The target is an OmpR/PhoB-type domain-containing protein from Orrella marina.

Target sequence: MRRRLGGTTTGESIPRLERRKLCGTQSEVMLTTTEALVLAALARAGGRQLRTEQIIQAIGKDPESYQKHSLEAAMTRLRKKIQDACADDLALQSVRGEGYRLSASVQIITG

Starting nanobody sequence: QVQLVESGGGSVQAGGSLRLSCAASGSLSSNYAAAWFRQAPGKGREGVAVIYNGGTGSDAVKGRFTISQDNAKNTLYLQMNSLKPEDTAMYYCAAVRGDDDNVLSLAELLYAYWGQGTQVTVSS

Structure prediction before any mutation:
């Protein structure tokens, strides 16, 4: 089988997250710390999917006390930034009753 | 660019104390989050403590380690008390330019600048 056509090899067209910078195939966008933590947690999760409580924990907040509307606002902004940087290559999707998922892989670049 | 150099590591008996220092080139102003991480042999690098805008956060070292900084000296400190053998690790200073989010985080992926590390060894 030739190189994975629906997936990319290292350094090709898959979205990349370097600290707070999300790099798509055609543009880059800066994320806030919260947005970067959410994206990284989803990208590393099994199935690229987390329940809402797991996302709140991943950003360092207590699910019992953190305001749900604050998370929803952050997810709305993150979804827009993903669309701007990645267009059809990556989407942040709501999962009814289960939380959120990413439609594709994101390579996380650490220093 | 920020360059970071750790010092103060060494060997100590269990129950003892050490103070690590991290000297920064240029200003480690309030615009930077600064943190200590550690890595024991065969394990991943884990966050220990972070300071940003005068606020601090730490992992589950049960209050034994305290981060502080001296802006006049461009130096970050880690006071390590009641040391245990499981604290044996290479300790790293790290920094990243903060954003308006003001979120204190020990997520390794966020940090842009890293020192070379200083070894801490705690014997029984």
């Amino acid at each position: 089988m030739r190189r994975r056509l629906g997936g990319t090899t290292t350094g090709e067209s898959i979205p990349r997250l370097e600290r707070r910078k999300l790099c798509g195939t055609q543009s880059e966008v800066m994320l806030t710390t919260t947005e970067a933590l959410v994206l990284a947690a989803l990208a590393r999760a099994g199935g690229r999917q987390l329940r809402t409580e797991q996302i709140i924990q991943a950003i360092g907040k207590d699910p019992e006390s953190y305001q749900k509307h604050s998370l929803e606002a952050a997810m709305t902004r993150l979804r827009k930034k993903i669309q701007d940087a990645c267009a059809d290559d990556l989407a942040l999707q709501s999962v009814r009753g289960e939380g959120y998922r990413l439609s594709a892989s994101v390579q996380i670049i650490t220093g | 660019q920020v360059q970071l150099v750790e010092s103060g590591g060494g060997s100590v008996q269990a129950g003892g104390s050490l103070r690590l220092s991290c000297a920064a080139s240029g200003s480690l102003s309030s615009n930077y989050a600064a943190a200590w991480f550690r890595q024991a042999p065969g394990k991943g690098r884990e966050g220990v403590a972070v300071i940003y805008n005068g606020g601090t956060g730490s992992d589950a070292v049960k209050g034994r380690f305290t981060i502080s900084q001296d802006n006049a000296k461009n130096t970050l400190y880690l006071q390590m008390n009641s040391l245990k053998p499981e604290d044996t690790a290479m300790y790293y200073c790290a920094a990243v330019r903060g954003d308006d989010d003001n979120v204190l985080s020990l997520a390794e992926l966020l940090y842009a600048y890293w020192g070379q590390g200083t070894q801490v060894t705690v014997s029984s």

All structures and binding effects here are computed predictions, not laboratory measurements.

The first mutant applies Asn31Asp + Val96Pro + Val103Thr + Tyr111Lys to the starting nanobody, the initial baseline. Binder Val103 rests against target Thr33 and Tyr111 grazes target Arg19; the other two make no steady contact. The set is predicted to diminish binding greatly, leaving no reliable pose. Proline may distort the base of the binder's CDR3 loop, though its effect is not isolated.

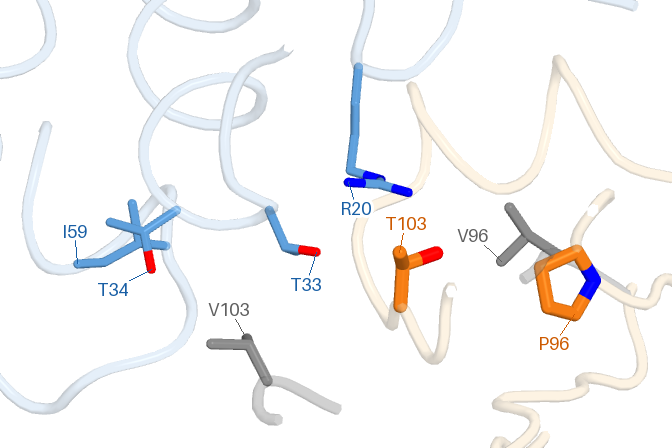
Val103Thr and Val96Pro overlaid on the baseline pose near target Arg20 and Thr33, with old side chains gray, new ones orange and target residues blue. Throughout, dashed lines are the polar contacts of just the one model drawn; the description keeps to bonds found in a majority of the models.

Gly98Trp + Ser105Phe + Leu109Gln + Leu110Glu replaces two small, lightly contacting residues and the leucines lying against target Arg19 and Leu37. Predicted affinity is far lower, and the binder's placement is uncertain. Polar replacements plausibly give up hydrophobic packing, while the new rings may crowd the loop.

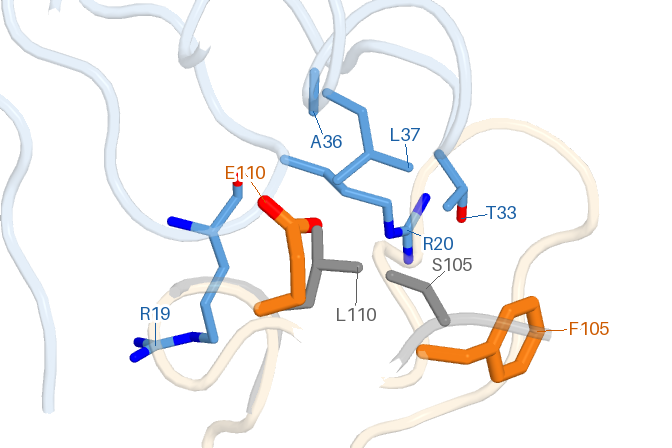
Leu110Glu and Ser105Phe overlaid on the baseline pose near target Arg19, Thr33 and Leu37.

In Asp101Asn + Ala107Trp + Leu109Gln + Tyr111Trp, the outgoing aspartate hydrogen-bonds to target Thr33 and Thr34, the leucine meets target Arg19, and the others are peripheral. The mutant is predicted to bind much worse. No dependable complex forms, perhaps partly because neutral asparagine accepts hydrogen bonds less strongly than aspartate.

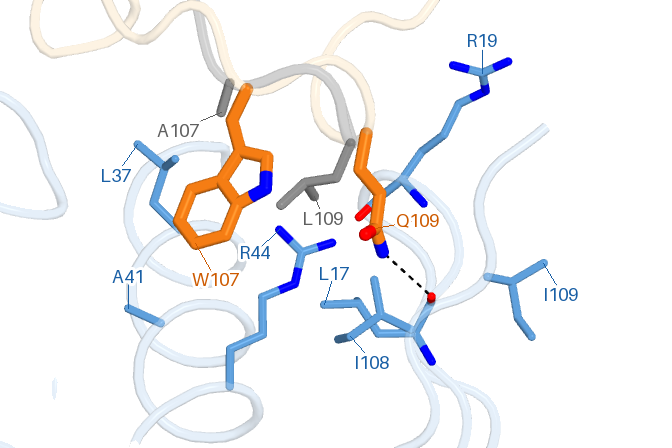
Leu109Gln and Ala107Trp with target Leu17, Arg19, Leu37 and Ile108.

Gly98Leu + Leu109Glu alters a glycine that brushes target Arg20 and the leucine beside target Arg19. The pair is computed to be highly unfavorable, with no trustworthy pose. A nearby arginine apparently does not guarantee that an acid fits, and losing glycine's flexibility may also matter.

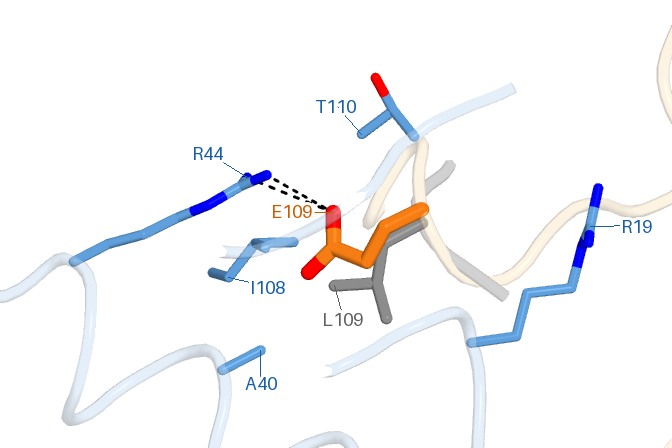
Leu109Glu with target Arg19, Ala40, Arg44 and Ile108.

Asp101Ala + Ser105Glu + Leu110Tyr + Tyr111Leu changes the aspartate bonded to target Thr33 and Thr34, the leucine on target Leu37, and two marginal contacts. Predicted affinity is much lower, and the pose is unresolved. Alanine cannot make side-chain hydrogen bonds, which is one likely cost.

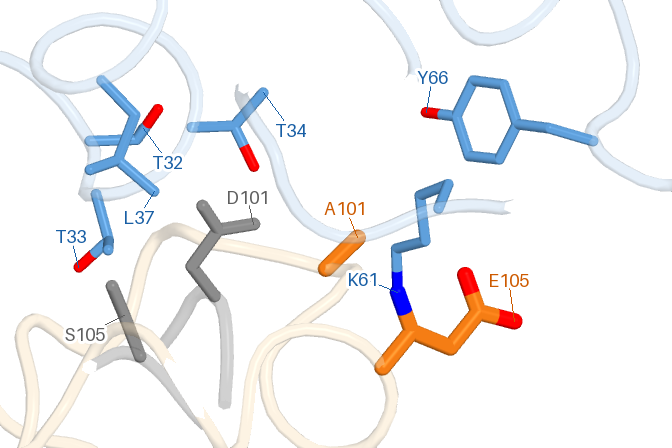
Asp101Ala and Ser105Glu with target Thr32, Thr33, Thr34 and Leu37.

Next comes Gly98Arg + Val103Arg + Tyr111Leu + Ala112Tyr, where the original valine contacts target Thr33 and the alanine target Arg19. These substitutions are predicted to diminish binding sharply. No convincing pose emerges; two added arginines could be repelled by target Arg19 and Arg20.

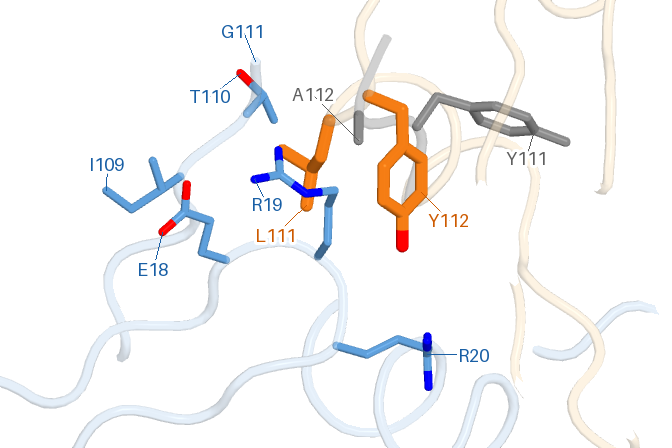
Tyr111Leu and Ala112Tyr overlaid on the baseline pose near target Glu18, Arg19 and Arg20.

Arg97Tyr + Gly98Ala + Asp99Ser + Ala107Arg replaces three glancing contacts and an aspartate that forms a salt bridge with target Arg20 and hydrogen bonds with target Thr33. The combination is computed to be very unfavorable and cannot be placed reliably. Serine lacks the charge for that bridge, a plausible contributor.

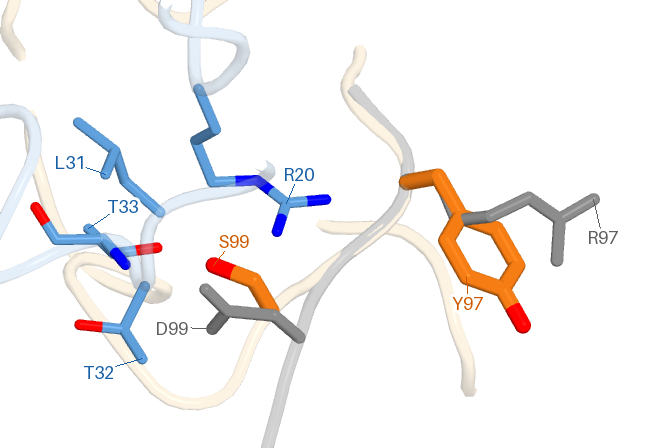
Arg97Tyr and Asp99Ser overlaid on the baseline pose near target Arg20 and Thr33.

Asp101Glu + Leu109Phe lengthens the acid at target Thr32 to Thr34 and enlarges the residue against target Arg19. It is predicted to boost binding greatly and becomes the baseline. Binder Phe109 nestles among target Leu17, Arg19, Ala36, Leu37, Ala40 and Ile108. Binder Glu101 keeps the earlier hydrogen bonds and adds one to target Thr32, while binder Ser105 settles against target Leu37. The ring probably fills a mostly hydrophobic pocket better than leucine does, although either substitution may contribute.

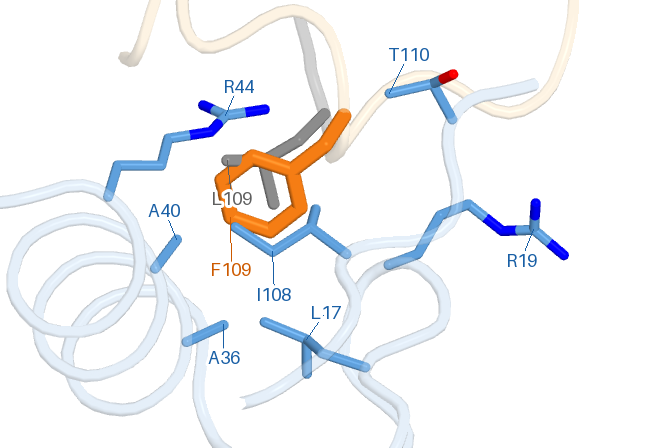
Leu109Phe with target Leu17, Arg19, Ala36, Ala40 and Ile108.

Ala34Met + Glu101Asp + Phe109Leu + Ala112Gln reverses both substitutions and changes two alanines, the first without steady contact and the second on target Arg19. This mutant is predicted to bind far worse. Binder Asp101 retains the glutamate's partners, but Leu109 reaches only target Arg19 and Ala40, and binder Ser105 loses its packing. An underfilled pocket is the likeliest explanation.

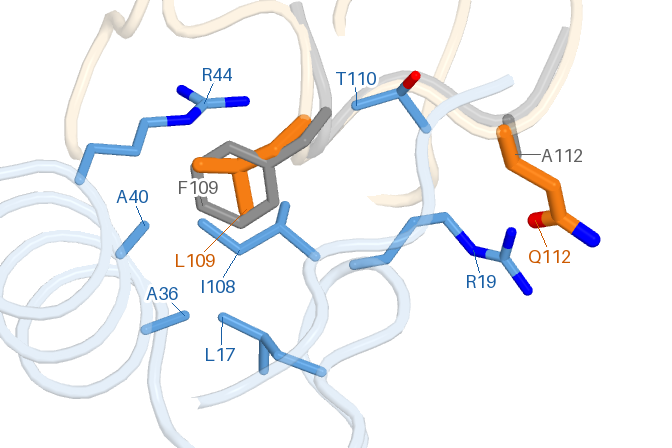
Phe109Leu and Ala112Gln with target Leu17, Arg19, Ala40 and Ile108.

Asp99Gly + Phe109Trp + Leu110Tyr + Ala112Arg exchanges the acid at target Arg20 and Thr33, the pocket ring, and the residues on target Leu37 and Arg19. Predicted affinity is far lower, with no credible pose. Glycine removes a polar anchor, and tryptophan may be too large for the pocket.

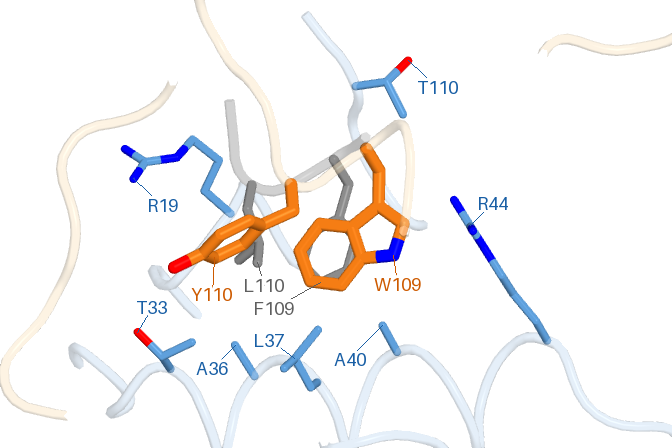
Phe109Trp and Leu110Tyr with target Arg19, Ala36, Leu37 and Ala40.

Gly98Gln + Glu101Tyr + Ser105Met + Phe109Tyr alters residues facing, in order, the target's Arg20, its three consecutive threonines, its Leu37 and its pocket. The set is computed to be strongly unfavorable, and the complex is poorly defined. Tyrosine may be a poor stand-in for both the carboxylate and the nonpolar ring.

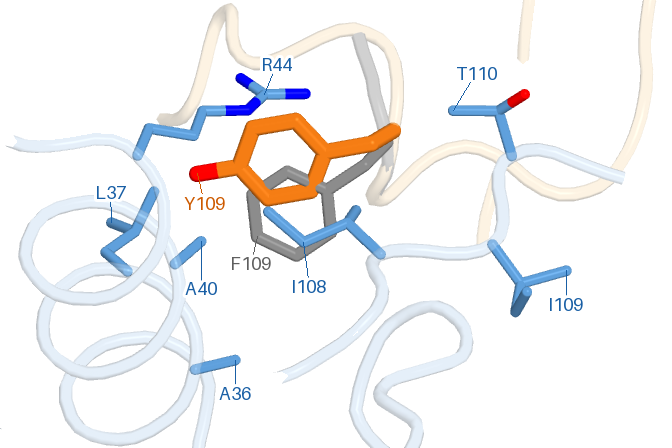
Phe109Tyr with target Ala36, Leu37, Ala40 and Ile108.

Asp99Glu + Ala112Val modestly enlarges the acid at target Arg20 and Thr33 and the alanine on target Arg19. The pair is predicted to diminish binding substantially. Binder Glu99 forms a salt bridge with target Arg20 but loses the hydrogen bonds and packing with target Thr33, whereas the valine keeps alanine's contact. This suggests that length matters as well as charge at binder position 99.

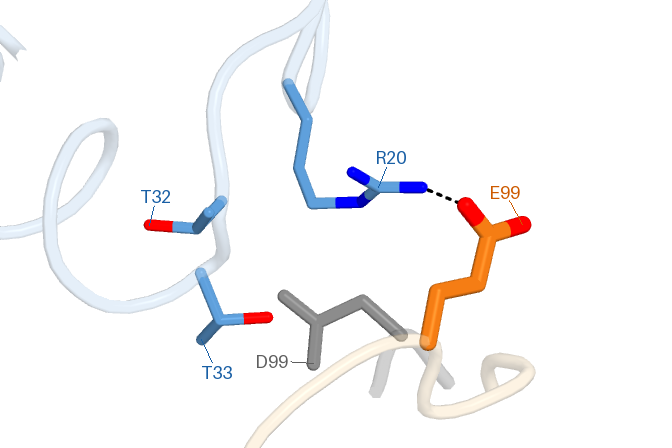
Asp99Glu with target Arg20, Thr32 and Thr33.

Ser105Phe + Ala107Met + Phe109Arg + Leu110Glu replaces the pocket ring and three residues around target Leu37. The mutant is predicted to bind much worse and finds no reliable pose. Burying charges against this nonpolar surface is probably costly.

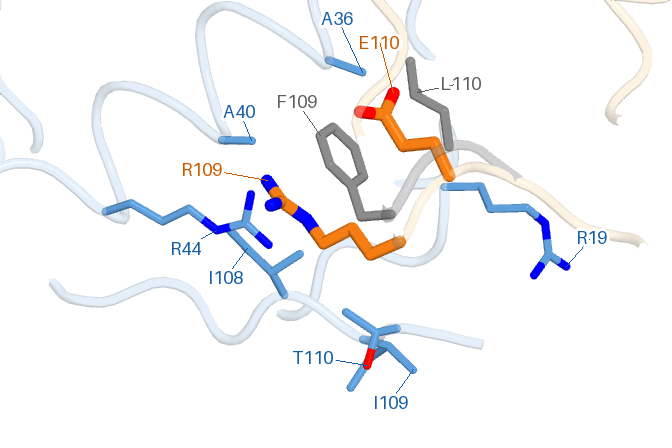
Phe109Arg and Leu110Glu overlaid on the baseline pose near target Arg19, Ala40 and Ile108.

Glu101Tyr + Val103Met + Phe109Tyr + Tyr111Lys changes two residues on the target's threonines, the pocket ring, and a light contact with target Arg19. Predicted affinity is again far lower, and no clear pose results. The same two tyrosines appear in an earlier unfavorable mutant, which casts suspicion on them without separating their effects.

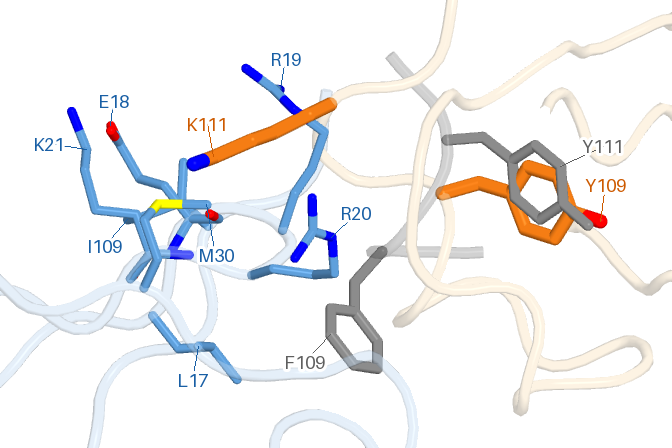
Phe109Tyr and Tyr111Lys overlaid on the baseline pose near target Leu17, Arg19 and Arg20.

Asn31Asp + Val96Phe + Glu101Asp + Ala112Glu alters two residues without steady contact, the acid at the target's threonines, and the alanine on target Arg19. It is computed to be favorable, and all four substitutions enter the baseline. Binder Asp101 hydrogen-bonds to target Thr32 and Thr34 but loses the bond to the Thr33 backbone. Binder Phe96 skims target Thr33, and binder Asp31 still has no steady partner. Binder Glu112 lies against target Arg19 without a salt bridge. These contacts do not explain the gain, though extra negative charge may suit the target's arginines.

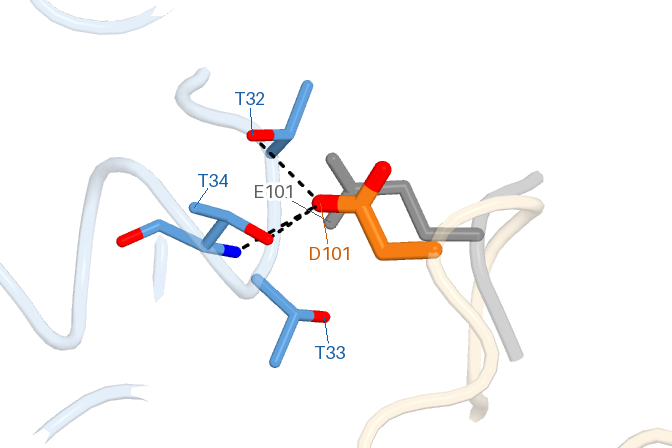
Glu101Asp with target Thr32, Thr33 and Thr34.

Arg97Tyr + Phe109Tyr replaces an arginine that grazes target Arg20 and adds a hydroxyl to the pocket ring. It is predicted to diminish binding greatly. Binder Tyr97 stays peripheral. Binder Tyr109 remains in the pocket and reaches target Thr110, but trades packing against target Ala36 and Leu37 for hydrogen bonds to their backbone. Those bonds may not repay the cost of stripping water from the hydroxyl.

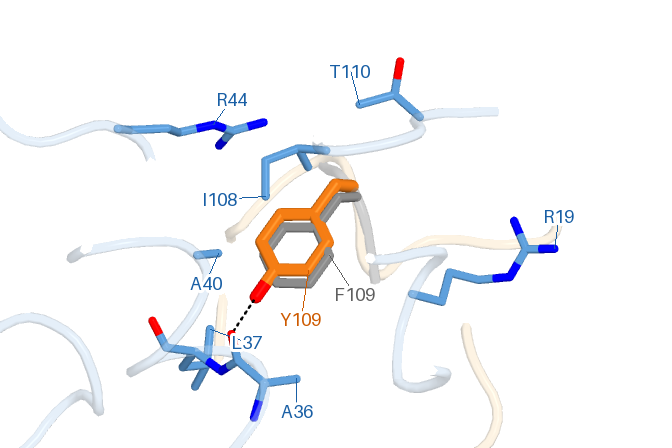
Phe109Tyr with target Arg19, Ala36, Leu37 and Thr110.

Asp101Asn + Phe109Leu changes the acid bonded to target Thr32 and Thr34 together with the pocket ring. The mutant is predicted to bind far worse. Binder Asn101 bonds only to target Thr32, binder Leu109 meets only target Leu17 and Ala40, and binder Ser105 loses its packing with target Leu37. Both the polar and the hydrophobic anchors appear to suffer.

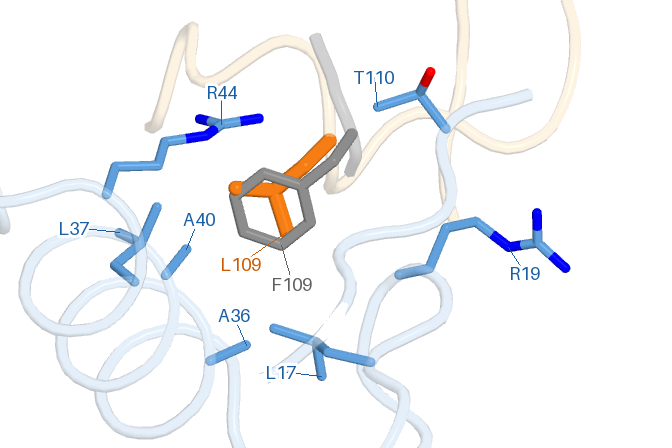
Phe109Leu with target Leu17, Arg19, Leu37 and Ala40.

The best design overall carries Asn31Asp + Val96Phe + Leu109Phe + Ala112Glu, with binder position 101 back at aspartate. It is predicted to bind far better than the starting nanobody, and its interface is modelled with confidence.

Final sequence: QVQLVESGGGSVQAGGSLRLSCAASGSLSSDYAAAWFRQAPGKGREGVAVIYNGGTGSDAVKGRFTISQDNAKNTLYLQMNSLKPEDTAMYYCAAFRGDDDNVLSLAEFLYEYWGQGTQVTVSS

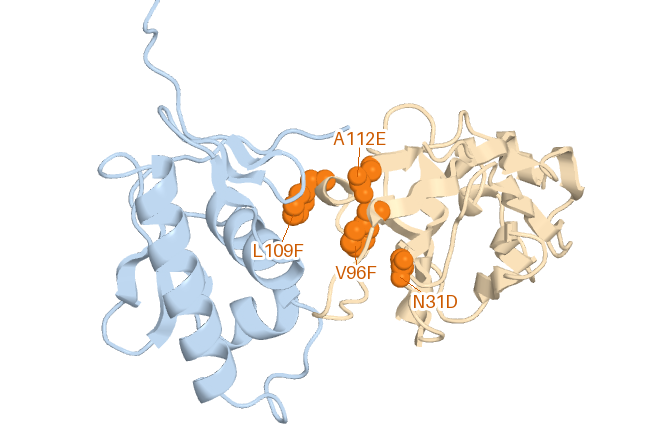
The final complex, with the target pale blue, the binder pale orange and side chains that differ from the start as orange spheres.

The predictions favor a CDR3 that combines a hydrophobic anchor with two acidic ones. At binder position 109 they favor phenylalanine, filling the pocket lined by target Leu17, Arg19, Ala36, Leu37, Ala40 and Ile108. Binder position 99 does best with aspartate, which engages both target Arg20 and Thr33, while position 101 accepts aspartate or glutamate against target Thr32 to Thr34. In support, binder Val103 covers target Thr33, binder Ser105 and Leu110 meet target Leu37, and binder Glu112 rests on target Arg19.

The predictions disfavor mutants that remove either anchoring acid, lengthen binder Asp99, add positive residues to the loop, replace binder Gly98 or Leu110, or put a smaller, larger, polar or charged side chain in the pocket. Every mutant combines substitutions, so these preferences for individual positions remain inferences.